Side-chain substitutions in a nanobody modelled against an ACT domain-containing protein

A helical glutamate, lying where an acidic patch meets a pair of leucines, is the most distinctive residue of the site examined here. The target is an ACT domain-containing protein from Desulfarculaceae (the sequence may cover only one domain), and the binder is a nanobody of 116 residues. Nothing here is measured experimentally: all structures and binding effects are computational predictions.

Target sequence: MEKERVFVVVLGKDQKGIIAQVSGLLFKHGANIEDVQQKVMDGTFVMTMLVDISDSASGSAGLRDALEELAASMGLRVMLHNEAVIKAMHRI

Starting nanobody: QVQLQESGGGLVQPGGSLRLSCAASGDISSIFSIGWYRQSPGKQRELVATIYPSGRIGHVYSVKGRFTISRENAKNAWYLQMNSLKPEDTGVYYCHALDFSFEESWGQGTQVTVSS

Modelled complex:
């Protein structure tokens, strides 16, 4: 019964409401945000989140679909990376 | 805000098919997603399928390949086509809308019963 966590990366033109919209959607999908880092550089917004999706009935695929739809509506890009895969790639 | 009304439920034999309909009125342009949820006796309401403005469709794993969600824009209506029905599909099916402010709207539900 391993924790299932994903890294969520959001990037694009800075605008109001990015964090509110992304976090609200994650909440509606039963996800818990464990860490957030964000930076705005010359009008470009970049945010990385570590998100526990263990209790999400949507799973990583359903969450990806929802986040991609939300990001598209805001003109942003989103990427999800499974933490376990990232950790496995760094165990050499 | 939107109002949702489901229809199309009923009694069907295992292996059979039903099509549920969800009609929407009100602020249709505010809808971020339309979903179908079901609630089996003694269980919590669970997501079955979702459709987004782009036409992207998501299903929960247990119904993948058997249920299809679709949209008819001219009627502000969404459908859940349910094929290869099993007794475990029995429950009340609810249409659900989530708007871009993450306000939720629910229909009143339609009963689906799968038994011999």
């Amino acid at each position: 019964m391993e924790k299932e966590r994903v890294f969520v990366v959001v990037l694009g033109k800075d605008q109001k409401g990015i964090i509110a919209q992304v976090s609200g959607l994650l909440f509606k999908h039963g996800a818990n945000i464990e860490d957030v880092q964000q930076k705005v550089m010359d009008g470009t917004f970049v945010m990385t989140m570590l998100v526990d999706i263990s209790d999400s009935a949507s799973g990583s695929a359903g969450l990806r679909d929802a986040l991609e739809e939300l990001a598209a509506s805001m003109g942003l890009r989103v990427m999800l990376h499974n933490e376990a895969v990232i950790k496995a790639m760094h165990r050499i | 805000q939107v109002q949702l009304q489901e229809s199309g439920g009923g009694l069907v034999q295992p292996g059979g098919s039903l099509r549920l309909s969800c009609a929407a009125s009100g602020d249709i342009s505010s809808i971020f997603s339309i979903g179908w949820y079901r609630q089996s006796p003694g269980k919590q309401r669970e997501l079955v399928a979702t459709i987004y403005p782009s036409g992207r469709i998501g299903h929960v794993y247990s119904v993948k390949g058997r249920f299809t969600i679709s949209r008819e824009n001219a009627k502000n209506a969404w459908y859940l086509q349910m094929n290869s029905l099993k007794p475990e599909d029995t429950g009340v099916y609810y249409c659900h809308a989530l708007d871009f402010s993450f306000e939720e709207s629910w229909g009143q539900g339609t009963q689906v019963t799968v038994s011999s």

Numbering runs sequentially along each chain and follows no antibody scheme. The glutamate is target E69, which shares its helix with D65, A66, E68, L70 and S73, while a neighbouring helix supplies Q21, G24, L25 and K28. In the starting model, binder Y52, S54 and R56 of CDR2 gather around E69, and F32 of CDR1 lies against target L25, E69 and L70. From CDR3, L98 and F102 reach target K28. Every substitution is made in the binder and compared with the working design, the best one up to that point.

Design 1. Once F32Y is made, the predicted interaction with the target is undermined. In CDR1, F32 rests on target L25, E69 and L70, whereas the tyrosine variant cannot be placed with confidence. Tyrosine keeps the ring but adds a hydroxyl, which may find neither room nor a hydrogen-bonding partner beside the leucines. The starting sequence remains the working design.

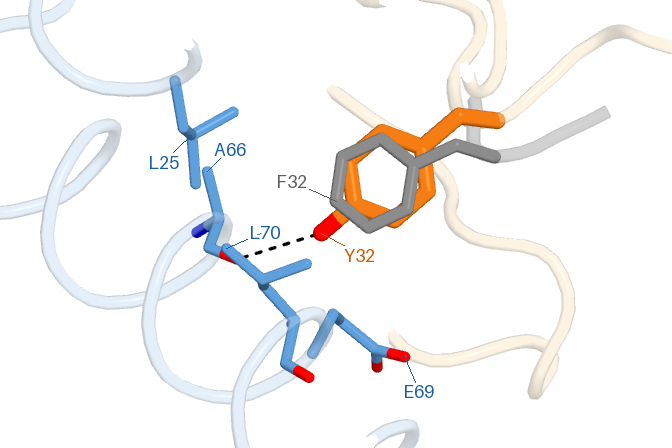
F32Y beside target L25, A66, E69 and L70, with the old side chain in gray, the new one in orange and target residues in blue. Dashes in these pictures mark polar contacts in a single prediction; some don't hold up in repeat predictions, and the text doesn't count them.

Design 2. What D99T produces is tighter predicted binding. Neither aspartate nor threonine at this CDR3 position makes a lasting contact with the target, although the backbone of binder S54 gains a hydrogen bond to target E69. Removing a negative charge may help near an acidic site, or the loop may settle differently, but the contacts at position 99 do not explain the gain. D99T is carried forward.

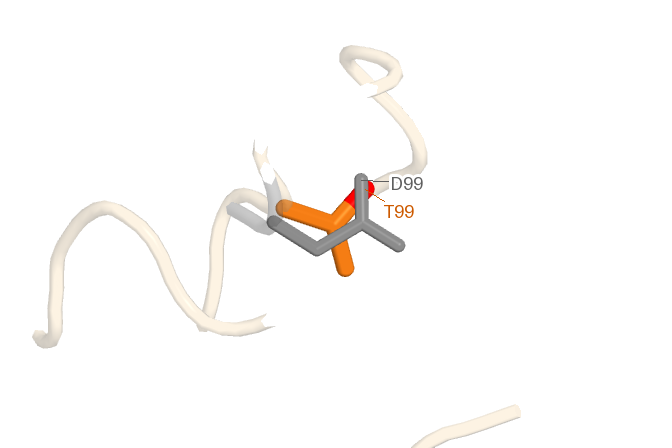
D99T, with no target residue near enough to be drawn.

Design 3. Carrying F32Q, the binder is expected to attach to the target much less firmly. In the working design the CDR1 ring covers target L25, A66, E69 and L70; with glutamine, no reliable binding geometry emerges. A flexible, polar amide is probably a poor replacement for a flat hydrocarbon face on this largely nonpolar patch. F32 stays.

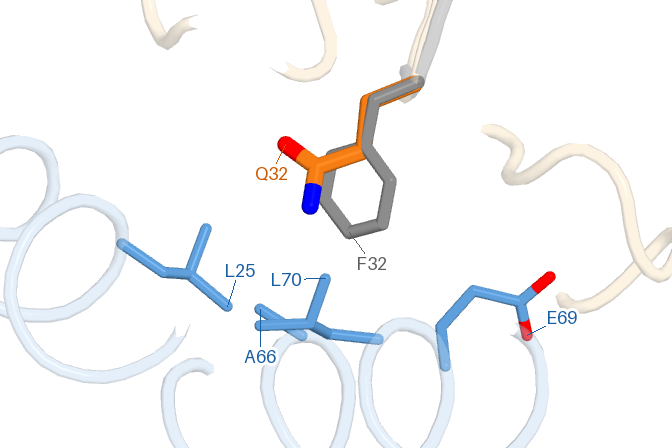
F32Q superposed on the earlier pose, with target L25, A66, E69 and L70.

Design 4. Introduced together, F32R and Y52W give a predicted affinity that is severely compromised. Beforehand, F32 sits on the leucine patch and Y52 of CDR2 lies along target D65, A66 and E69; afterwards, the binder's position is uncertain. Arginine brings a charge to a nonpolar surface, and tryptophan may be too broad for the space tyrosine occupies. Their effects cannot be separated, and neither is kept.

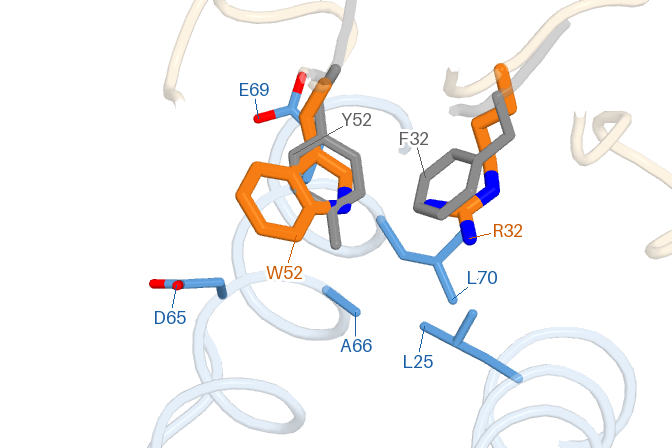
F32R and Y52W superposed on the earlier pose, with target L25, D65, A66, E69 and L70.

Design 5. With R56G, the binder forms a modelled interaction that is far weaker than that of the working design. R56 of CDR2 makes salt bridges with target D65, E68 and E69, its long side chain and spread positive charge suiting this cluster of carboxylates. The glycine variant yields no dependable model of the complex. Loss of the charge pairing is the likely cause, perhaps compounded by a looser loop. R56 is retained.

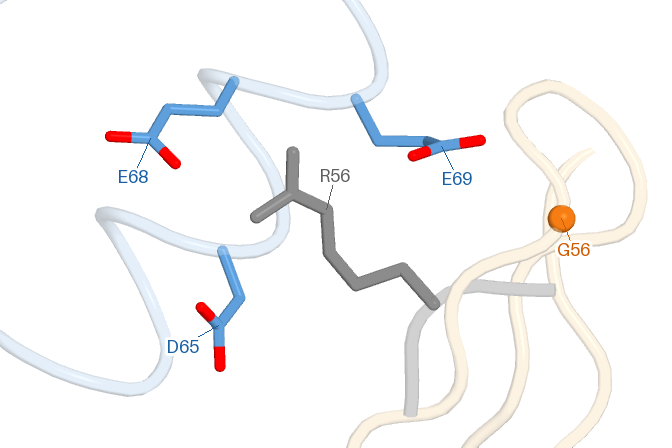
R56G superposed on the earlier pose, with target D65, E68 and E69.

Design 6. Once F32L is made, the computed interaction is badly undermined. The phenylalanine's packing on target L25, A66, E69 and L70 gives way to an arrangement too uncertain to interpret. Leucine is also nonpolar, so hydrophobicity alone appears insufficient, and the reach and flatness of the ring probably matter. The substitution is discarded.

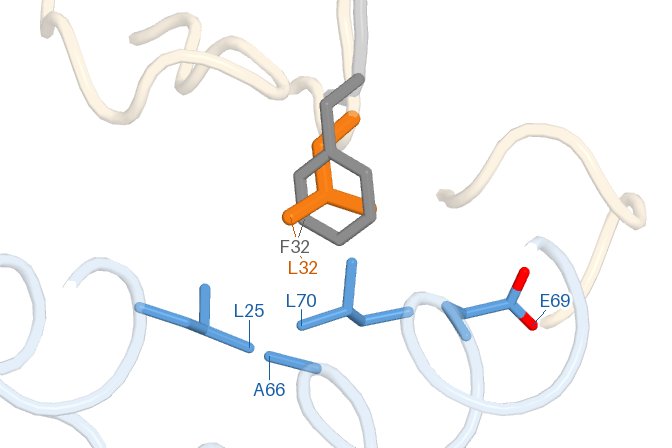
F32L beside target L25, A66, E69 and L70.

Design 7. F102W produces tighter binding in the prediction. In the working design, F102 of CDR3 lies over target Q21, G24, L25 and K28, with a hydrogen bond from its backbone to K28. Tryptophan keeps all of this and also reaches L70. Target G24 has no side chain, which plausibly leaves room for the larger indole to lie against one helix while extending to the other. F102W joins D99T in the working design.

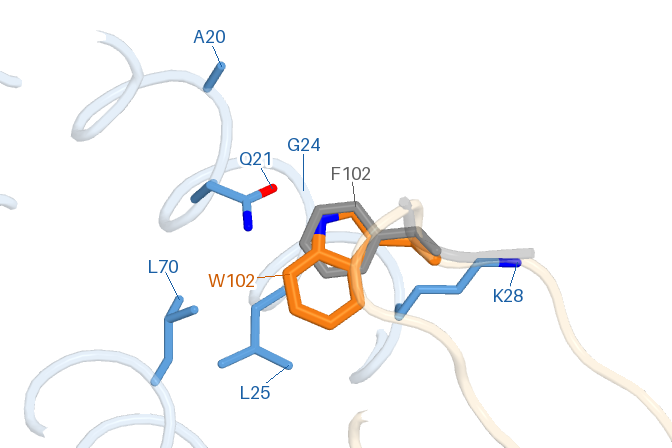
F102W among target A20, Q21, G24, L25, K28 and L70.

Design 8. Carrying F32L and E104M, the binder is predicted to attach far less firmly. The pair removes both the ring on the leucine patch and the carboxylate through which E104 of CDR3 forms a salt bridge with target K28, and no trustworthy pose results. Methionine cannot make that ion pair. However, F32L alone is already very costly in design 6, so the effect of E104M remains unknown. Both are dropped.

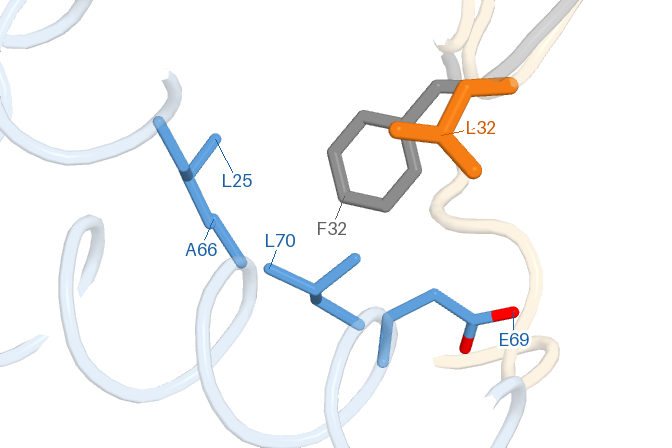
F32L superposed on the earlier pose, with target L25, A66, E69 and L70.

Design 9. Introduced into the binder, I28V gives a computed affinity that is essentially conserved. This CDR1 position has no persistent contact with the target as either isoleucine or valine. Trimming one carbon from a branched, nonpolar side chain outside the interface would be expected to matter little. The working design is unchanged.

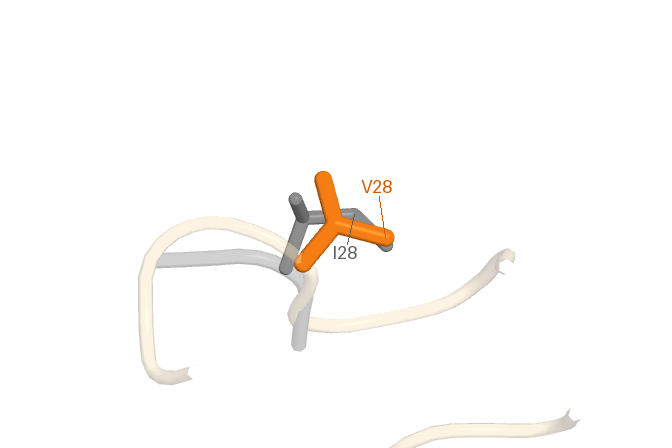
I28V, with no target residue within drawing distance.

Design 10. With S54L, the predicted interaction is much weaker than that of the working design. S54 of CDR2 hydrogen-bonds to target E69 through both its hydroxyl and its backbone, while the leucine variant has no well-defined placement. Leucine removes the hydroxyl and puts nonpolar bulk beside a carboxylate, and either change could disturb the close approach of the loop. Serine is kept.

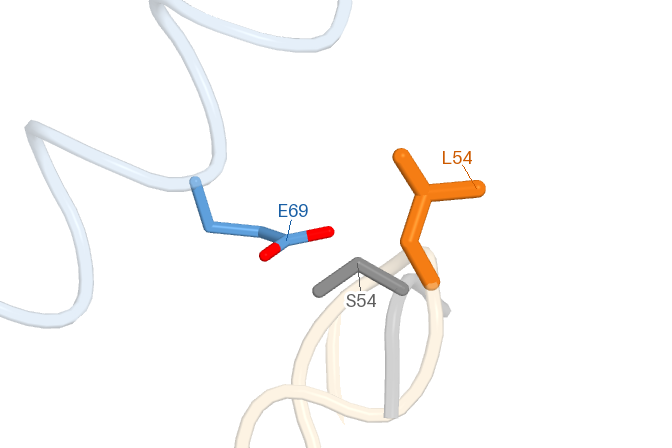
S54L superposed on the earlier pose, with target E69.

Design 11. Once F32K is made, the modelled interaction is strongly undermined. The ring's contacts with target L25, A66, E69 and L70 have no reliable counterpart in the variant. Although E69 is nearby, position 32 seems to need nonpolar coverage more than an opposite charge, and a slender lysine offers little of it. F32 remains in place.

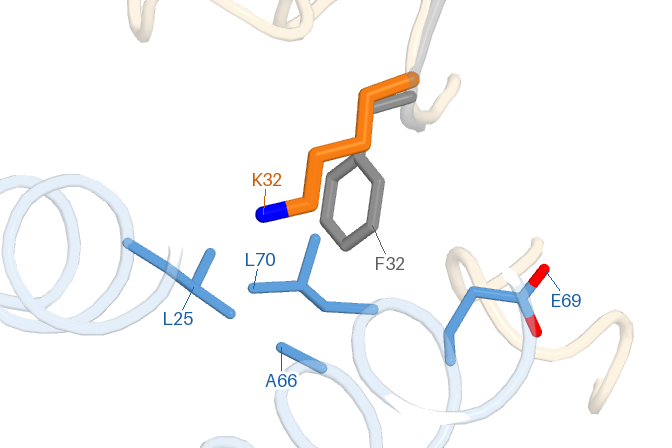
F32K superposed on the earlier pose, with target L25, A66, E69 and L70.

Design 12. What F32I produces is much weaker predicted binding. The model no longer settles on a convincing complex. Isoleucine branches close to the backbone and, like leucine, probably cannot span the surface from target L25 to A66, E69 and L70 as phenylalanine does. It is not adopted.

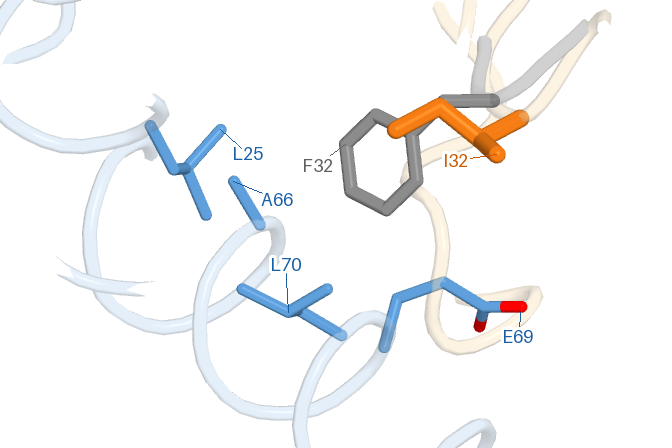
F32I superposed on the earlier pose, with target L25, A66, E69 and L70.

Design 13. Carrying Y52G and S54N, the binder is expected to hold the target far less firmly. In the working design, Y52 packs along target D65, A66 and E69, and S54 hydrogen-bonds to E69; the variant's docking is unresolved. Glycine removes the aromatic surface entirely, while asparagine can still donate hydrogen bonds but is longer than serine. The loss cannot be assigned to either CDR2 substitution alone, and neither is carried forward.

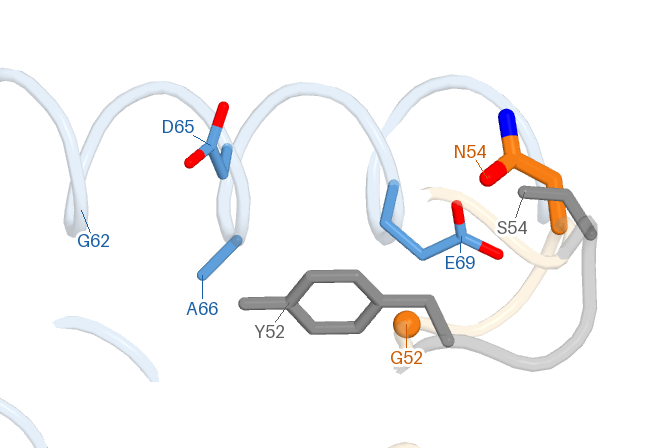
Y52G and S54N superposed on the earlier pose, with target G62, D65, A66 and E69.

Design 14. Introduced into the binder, P53F gives an improved predicted affinity. Proline at this CDR2 position touches only target E69, whereas phenylalanine also reaches S73, one helical turn further on. Binder R56 additionally packs against target E68. The ring probably helps by covering helix surface that the compact proline leaves exposed. P53F enters the working design.

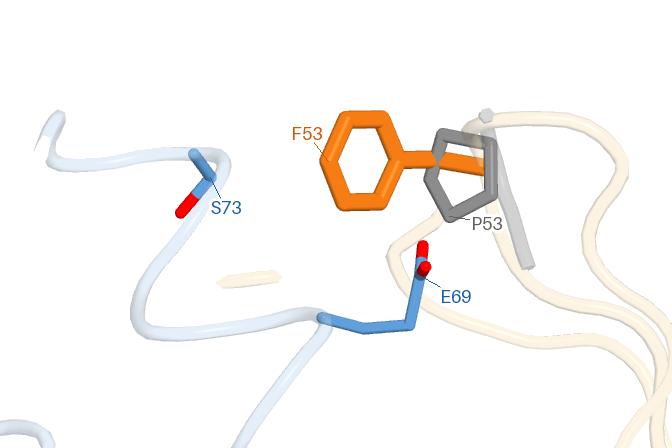
P53F beside target E69 and S73.

Design 15. With I28V and F53Y, the binder forms a computed interaction that is stronger than that of the working design. V28, like I28, has no stable contact with the target. Y53 preserves the ring's packing on target E69 and S73 and adds hydrogen bonds to the backbone of both, while binder R56 regains a salt bridge with E69 seen in earlier models. Since I28V alone is neutral in design 9, the new hydroxyl is the likelier source of the gain, though F53Y is not tested by itself. Both substitutions are carried forward.

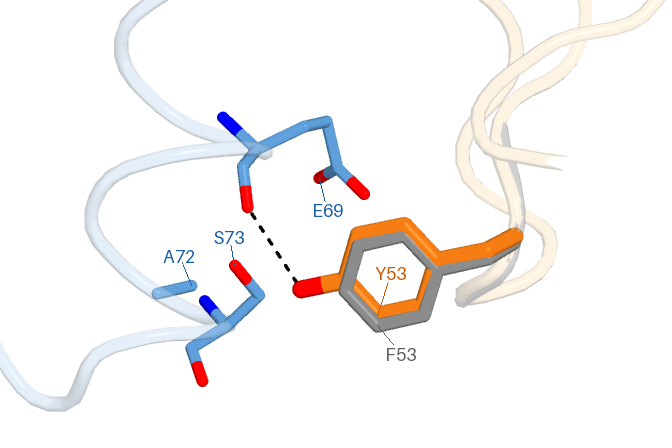
F53Y beside target E69, A72 and S73.

Design 16. Once E103R is made, the predicted interaction stays about as it is in the working design. Neither side chain at this CDR3 position engages the target consistently. The charge reversal might seem suited to an acidic site, but positive charge without a nearby partner appears to add little. E103 is retained.

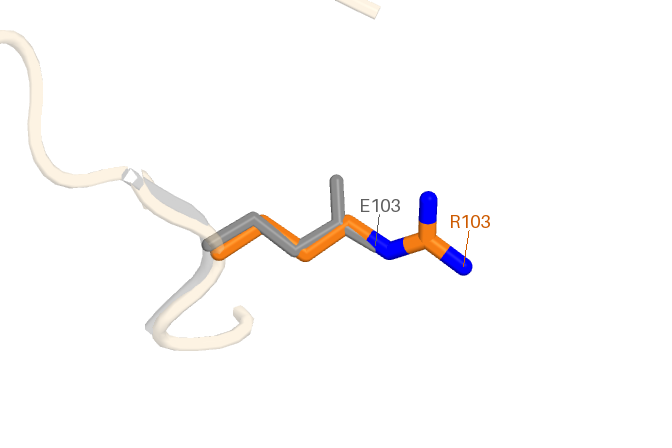
E103R, with no target residue close enough to appear.

Design 17. Y52R produces far weaker binding in the model. By this stage, Y52 of CDR2 both packs on target D65, A66 and E69 and hydrogen-bonds to the backbone of A66. With arginine, the binder adopts a different pose, in which R52 only grazes target F7, Q37, M89 and H90, outside the original site. The tyrosine's shape and hydroxyl seem to count for more here than a charge complementary to the surrounding acids. Y52 stays.

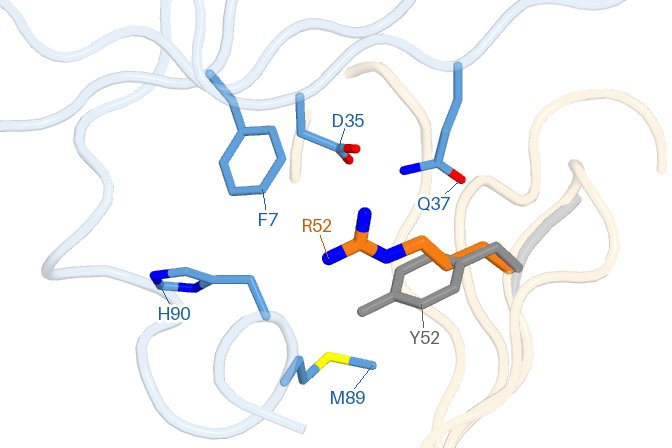
Y52R with the two binders superposed, near target F7, D35, Q37, M89 and H90.

Design 18. Carrying G58N, the binder is predicted to attach less firmly. G58 of CDR2 only brushes target D65, and asparagine forms a hydrogen bond to it. However, binder Y52 loses its hydrogen bond to the A66 backbone, R56 its packing on E68, and H59 its backbone hydrogen bond to D65. The added side chain probably shifts the loop, costing more than the new bond returns. G58 is kept.

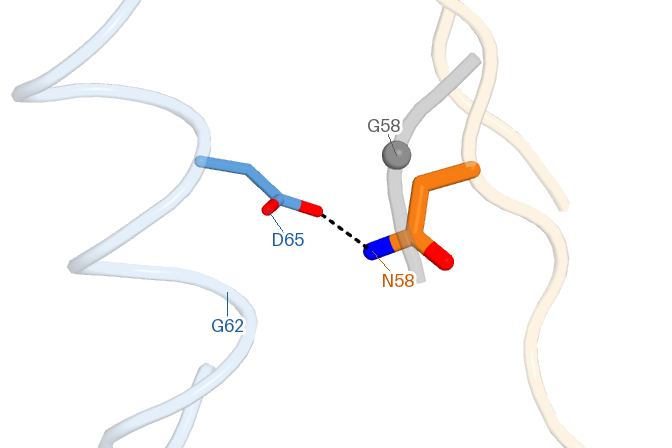
G58N beside target G62 and D65.

The best design overall is design 15, which differs from the start by I28V, P53Y, D99T and F102W. Its predicted binding is far better than that of the starting nanobody, and its interface is modelled with confidence.

Final nanobody: QVQLQESGGGLVQPGGSLRLSCAASGDVSSIFSIGWYRQSPGKQRELVATIYYSGRIGHVYSVKGRFTISRENAKNAWYLQMNSLKPEDTGVYYCHALTFSWEESWGQGTQVTVSS

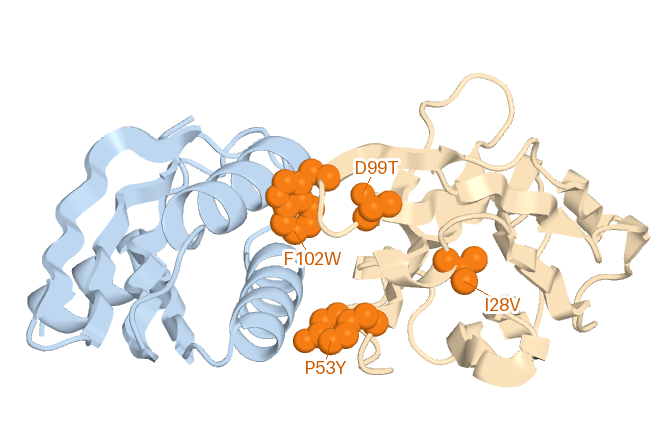
The final complex, with the target in pale blue, the binder in pale orange and the side chains that differ from the start as orange spheres.

The predictions favor a binder that lays aromatic rings across both helices and meets their charged residues with well-placed partners. The patch around target L25 and L70 calls for phenylalanine at binder position 32, where tyrosine is costly and the aliphatic, polar and charged replacements tried are much more so. Position 102, over target G24, favors the larger tryptophan, which in the final model also hydrogen-bonds to Q21. Nearby, binder L98 and E104 contact target K28, although neither is tested alone. Threonine is preferred to aspartate at position 99, for reasons the contacts leave open.

On the acidic helix, the predictions favor tyrosines at binder positions 52 and 53, combining packing with hydrogen bonds to the target backbone. They also favor a small hydroxyl at 54 for target E69, arginine at 56 for D65, E68 and E69, and glycine at 58. The changes to avoid are removing the ring at 32 or 52, stripping the charge from 56, placing nonpolar bulk at 54, and adding a hydrogen bond at the expense of neighbouring contacts. Extra positive charge brings no predicted benefit at 32, 52 or 103, so the site's acidity alone is a poor guide to where it belongs.